The target is the DNA mismatch repair protein MutT from Cloacibacillus.

Target sequence: MAEIWDLYDGNGKRTGGTMTRGEAVPRGFFTLSASAWITDGRGRYIISKRHPAKKFPNLWECTGGGALSGESGLEAAVREVREELGIILAPREGRLIYRTRRDEYRDFYEAWLFRAAVPISSLALQPEEVTEARWASLDEIKSMRKSGLLHPLLDYLDELPS

Starting nanobody, numbered sequentially along its chain: QVQLQESGGGLVQPGGSLRLSCAASGLTFSDYAMGWFRQAPGKEREFVAMIYRSPSLKDYADSVKGRFTISRDNGKNTVYLQMDSLKPEDTAVYYCAALDLNTDGSVNDEDNYSWGQGTQVTVSS

All structures and outcomes here come from computed predictions, not measurements.

## Round 1: Y52F

How does Y52F, in the nanobody's CDR2, change affinity for the target?

Result: Predicted affinity rises, and the variant becomes the incumbent. Removing the hydroxyl costs a hydrogen bond to the backbone of target R92, but the ring adds target L74 to its packing on E75 and P91. This partly nonpolar patch seems to suit an aromatic ring.

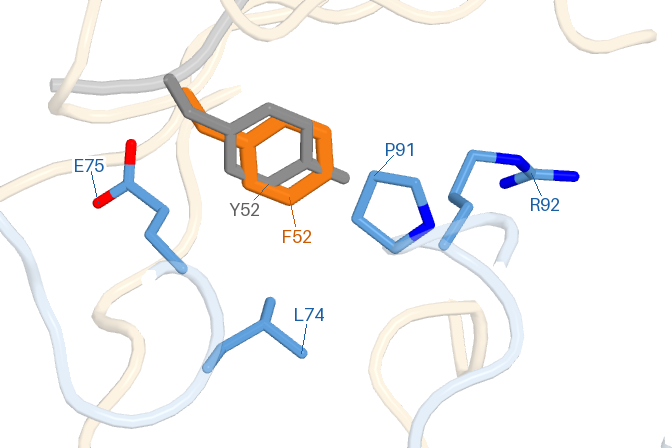
Y52F beside target L74, E75, P91 and R92, with the old side chain gray, the new one orange and target residues blue. These views use one predicted model apiece and draw its polar contacts as dashes; the text counts only contacts that most of the models share.

## Round 2: R53W

What would you expect R53W, in CDR2, to do to binding strength, if anything?

Result: It is predicted to weaken binding greatly, so the incumbent stays. R53 lies against target S72, near the like charge of R14, and its backbone hydrogen-bonds to target E75. The variant cannot be placed reliably, so its contacts offer no explanation.

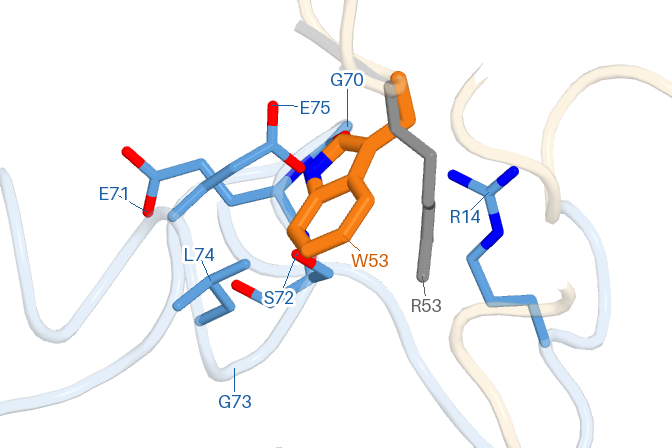
R53W laid onto the earlier pose, near target R14, S72 and E75.

## Round 3: F52Y and D59N

Would F52Y with D59N, both in CDR2, be a gain or a loss for binding?

Result: A large predicted loss, and neither is kept. In the incumbent, F52 rests on target L74, E75 and P91, while D59 only grazes target A90 and R92. The variant has no trustworthy pose, and neither mutation can be blamed alone.

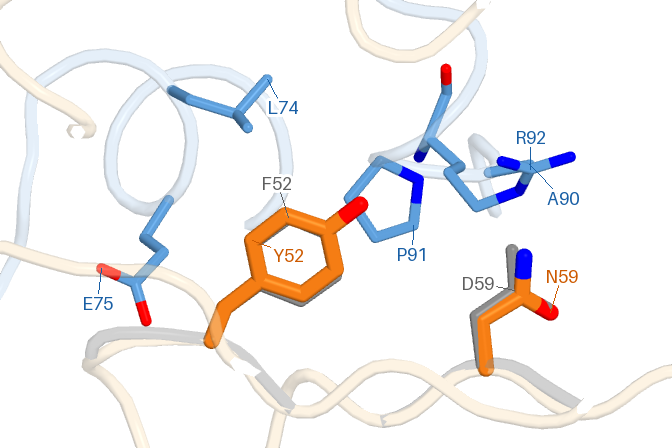
F52Y and D59N laid onto the earlier pose, near target L74, E75, P91 and R92.

## Round 4: S30L and L101V

Is a variant with S30L in CDR1 and L101V in CDR3 likely to gain or lose affinity?

Result: It is predicted to lose a great deal and is dropped. Position 30 still brushes target R14, and position 101 still meets target S72, so the contacts do not explain the loss.

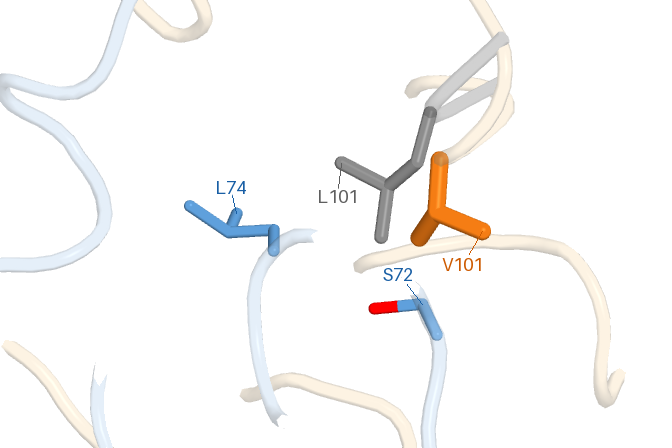
L101V beside target S72 and L74.

## Round 5: G105R

What happens to binding if we go with G105R in CDR3?

Result: Modelled binding gets much weaker, so glycine stays. G105 makes a backbone-to-backbone hydrogen bond with target L96; arginine loses it and only skims target L96 and W112. Having no side chain may let glycine approach this strand closely.

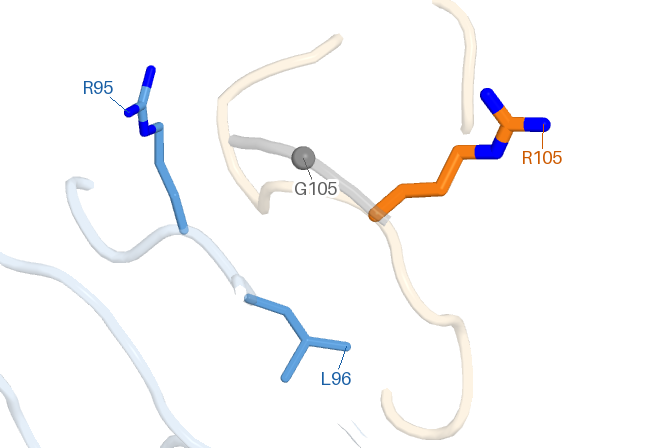
G105R beside target R95 and L96.

## Round 6: N108T

If we introduce N108T in CDR3, does binding go down?

Result: Yes, predicted binding drops, and the incumbent stands. N108 hydrogen-bonds to target E93 and, backbone to backbone, to target R92. Threonine lies against target E93 and R95 without those bonds, suggesting that packing is a poor substitute here.

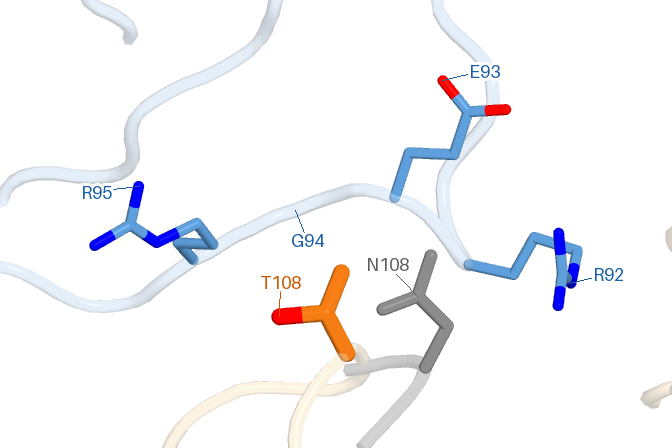
N108T beside target R92, E93 and R95.

## Round 7: L57M and D104Q

How do L57M in CDR2 and D104Q in CDR3 change affinity?

Result: They raise predicted affinity, and both join the incumbent. The longer, flexible M57 keeps target E75 and P91 and also reaches nonpolar V78. Position 104 trades a salt bridge with target R99 for a hydrogen bond to the backbone of target I97. Either mutation, or both, could be responsible.

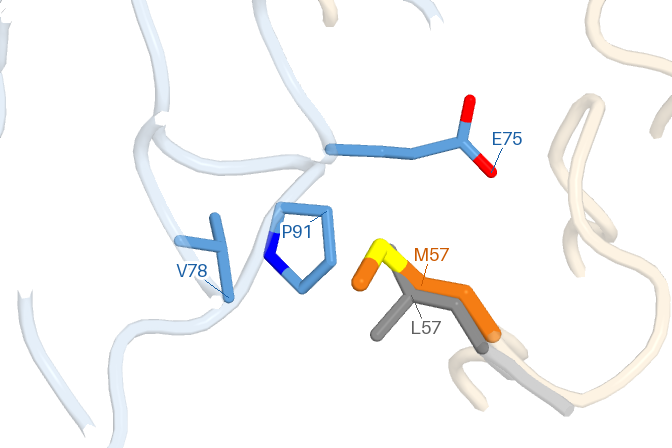
L57M beside target E75, V78 and P91.

## Round 8: D31W and S106A

What would you expect D31W in CDR1 and S106A in CDR3 to do to binding?

Result: They are predicted to weaken it and are discarded. W31 leans on target K13 and R14 but cannot form the salt bridge D31 makes with R14. Position 106 still contacts target R95, so the lost charge pair is a plausible, unproven cause.

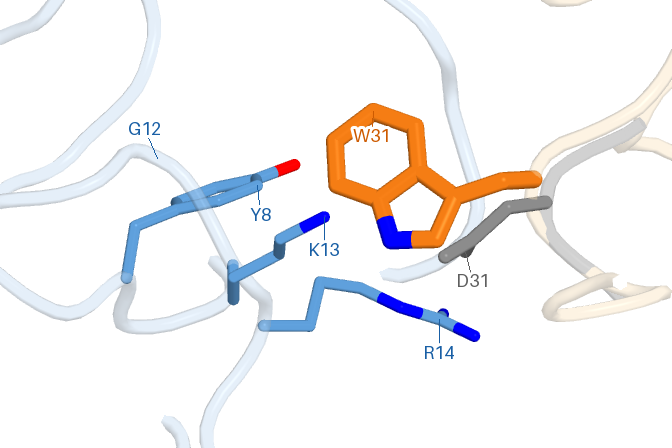
D31W beside target K13 and R14.

## Round 9: G105V

Would G105V in CDR3 be a gain or a loss?

Result: A predicted loss, leaving the incumbent in place. The backbone bond to target L96 disappears, as do the bonds from Q104 to target I97 and from V107 to target G94. Branched valine appears to unsettle the neighbouring stretch of the loop.

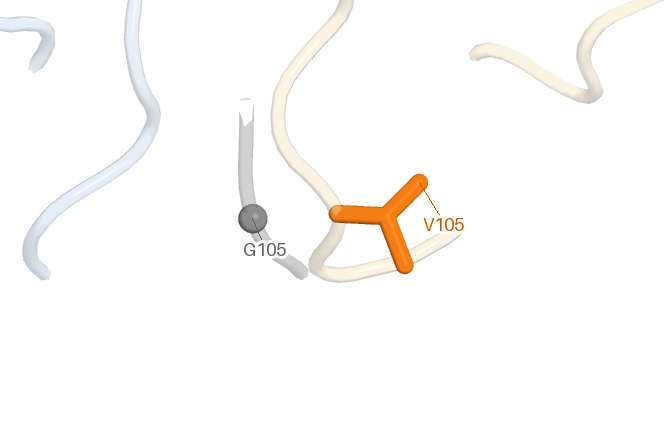
G105V, with the old binder laid onto the new pose.

## Round 10: F52S and G105Q

What happens to binding with F52S in CDR2 and G105Q in CDR3?

Result: Computed binding gets far weaker, and both are rejected. The pair removes the ring that covers target L74, E75 and P91, along with the glycine bonded to target L96. Both could matter, but no dependable pose emerges to show how.

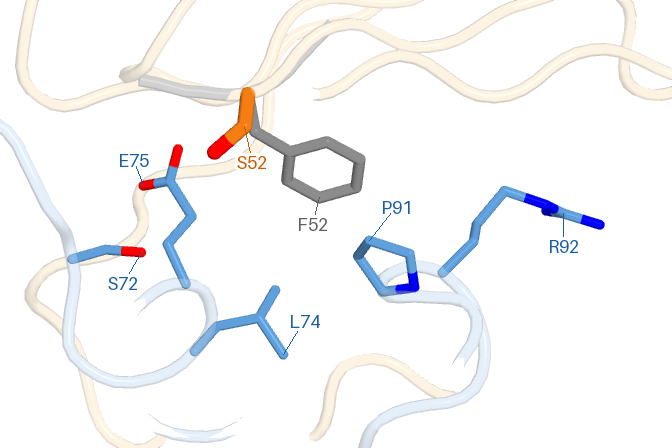
F52S laid onto the earlier pose, near target L74, E75 and P91.

## Round 11: R53W

If we introduce R53W into CDR2 of the present incumbent, does binding go down?

Result: No, predicted binding holds about steady, though R53 is retained. Tryptophan removes the like charge near target R14, spreads over target G70, E71 and S72, and keeps the backbone bond to E75. Losses elsewhere, including M57 against target V78, may offset this. The contrast with round 2 suggests that the effect depends on the surrounding sequence.

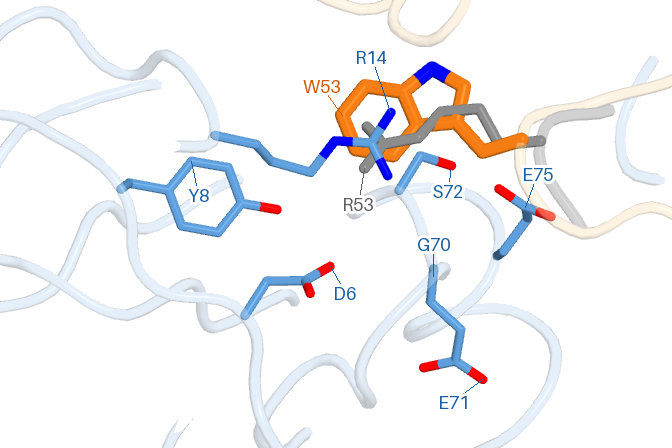
R53W beside target R14, G70, E71, S72 and E75.

## Round 12: N108T

Is the present incumbent likely to gain or lose affinity with N108T in CDR3?

Result: It is predicted to lose affinity, so N108 stays. Threonine touches target E93 but gives up the hydrogen bond to it, as in round 6, and no longer packs against target R92. Asparagine's amide probably reaches E93 better than threonine's hydroxyl.

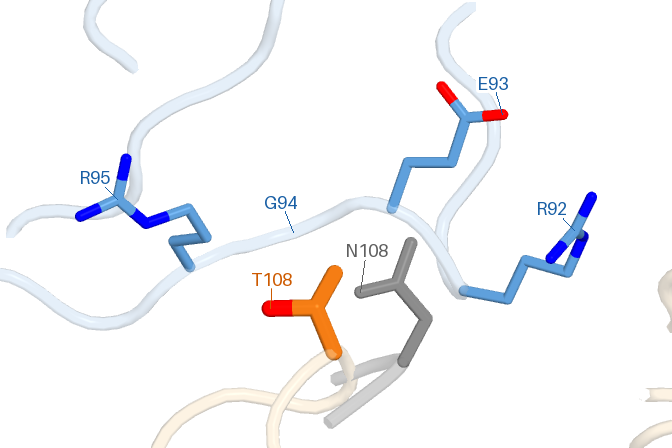
N108T beside target R92 and E93.

## Round 13: S30W and S106W

How do S30W in CDR1 and S106W in CDR3 change affinity?

Result: Predicted affinity is roughly unchanged, and neither is adopted. W30 lies on target R14 and G70, while W106 extends its position's contact from target R95 to E93 and G94. However, target R14 loses its hydrogen bonding to binder S30 and its salt bridge to binder D31, perhaps cancelling the added packing.

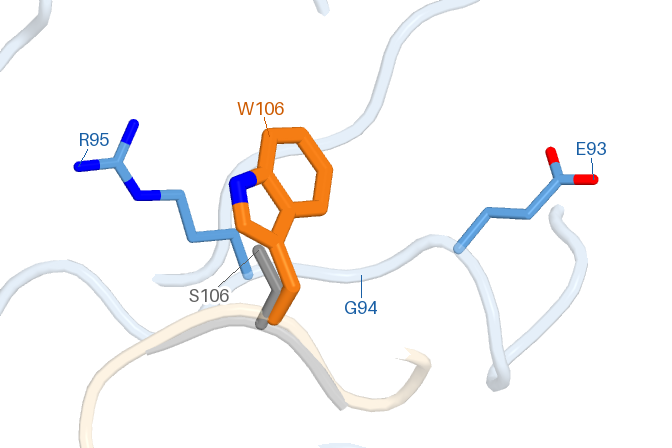
S106W beside target E93, G94 and R95.

## Round 14: S54Y and G105Y

What would you expect S54Y in CDR2 and G105Y in CDR3 to do to binding?

Result: They weaken modelled binding sharply and are set aside. Y54 meets target E71 and keeps its backbone bond to E75, but serine's side-chain bond to E75 is gone. Y105 loses the bond to target L96, echoing the single mutations at that position.

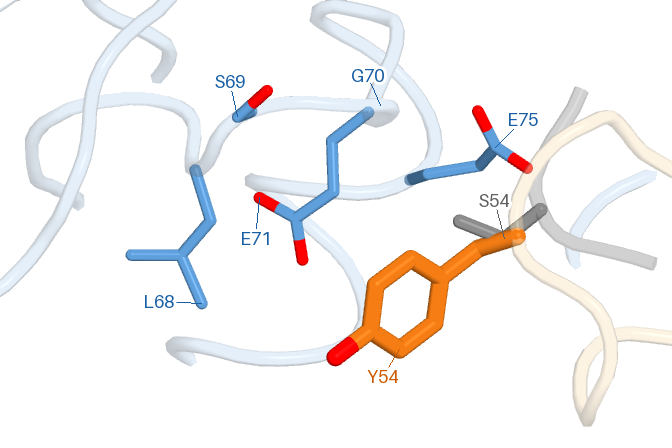
S54Y beside target E71 and E75.

## Round 15: F52Y and D59E

Would F52Y with D59E, both in CDR2, be a gain or a loss?

Result: A predicted gain, giving a new incumbent. Y52 preserves the ring's packing and hydrogen-bonds to the backbone of target R92. E59 bonds to that backbone too and settles against target P91 and R92, where D59 made little contact. Since removing the hydroxyl helps in round 1 and F52Y fares badly with D59N, tyrosine's value may depend on its neighbours.

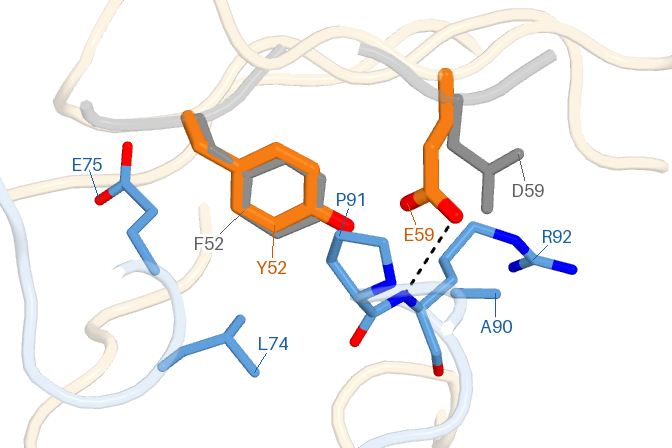
F52Y and D59E beside target L74, E75, P91 and R92.

## Round 16: G105L and S106N

What happens to binding if we go with G105L and S106N in CDR3?

Result: Predicted binding gets weaker, and the incumbent remains. L105 keeps the backbone bond to target L96 and adds packing there, while N106 moves against target R95. Binder R53 loses a hydrogen bond to target Y8, but the local contacts do not explain the decline.

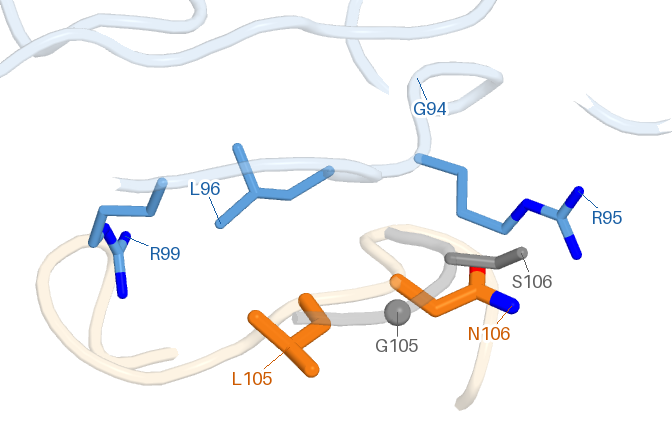
G105L and S106N beside target R95 and L96.

## Round 17: N102D and S106N

If we introduce N102D and S106N in CDR3, does binding go down?

Result: Yes, computed binding drops, so neither is kept. Position 102 makes only glancing contact before and after, and N106 again meets target R95. The bond from R53 to target Y8 is lost again, but S106N is never tried alone, so the cause is unclear.

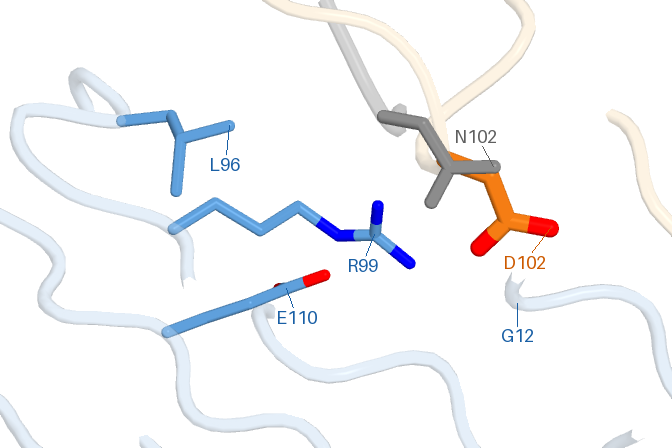
N102D near target G12, L96, R99 and E110.

## Round 18: E59D and N102D

Is a variant with E59D in CDR2 and N102D in CDR3 likely to gain or lose affinity?

Result: It is expected to lose affinity and is dropped. The shorter D59 keeps its hold on target R92 but no longer packs against P91, and D102 puts a negative charge near target E110. Reduced reach and repulsion may both contribute.

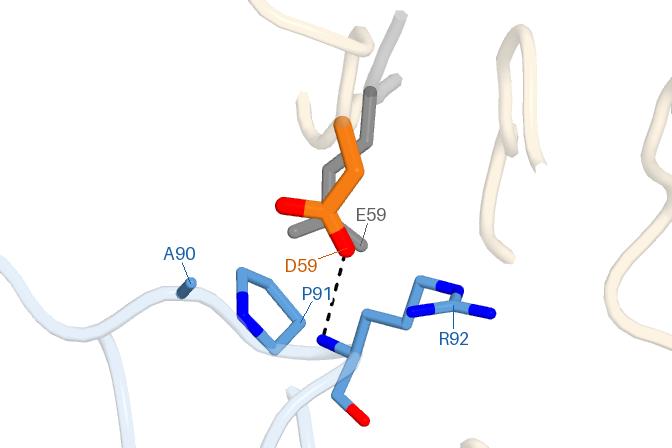
E59D beside target A90, P91 and R92.

## What the predictions favor

The best design comes from round 15 and is predicted to bind far better than the start. It carries L57M, D59E and D104Q, with position 52 back to tyrosine.

Final sequence: QVQLQESGGGLVQPGGSLRLSCAASGLTFSDYAMGWFRQAPGKEREFVAMIYRSPSMKEYADSVKGRFTISRDNGKNTVYLQMDSLKPEDTAVYYCAALDLNTQGSVNDEDNYSWGQGTQVTVSS

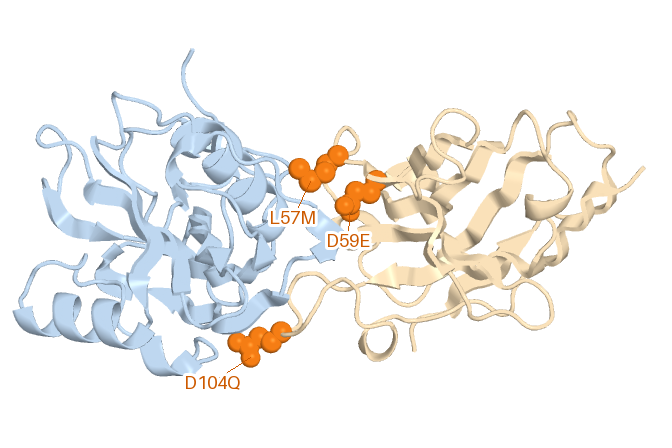
The final complex, with the target pale blue, the binder pale orange and side chains that differ from the start as orange spheres.

In CDR2, the predictions favor an aromatic ring at 52 against target L74, E75 and P91, a flexible nonpolar residue at 57 reaching target V78, and glutamate at 59 alongside Y52, both bonding to the backbone of target R92. In CDR3, they favor hydrogen bonds along the target's backbone: Q104 to target I97, G105 to target L96, V107 to target G94 and N108 to target R92. Small polar residues appear to suit positions 30 and 31 near target R14, and 54 near target E75. The preferences at 30, 31, 54, 57, 59 and 104 rest on paired mutations.

Above all, the predictions argue against replacing G105, since every variant that does so fares worse. They also disfavor threonine at 108 and, less certainly, aspartate at 102. Variants that add tryptophan packing at the expense of polar contacts at best break even.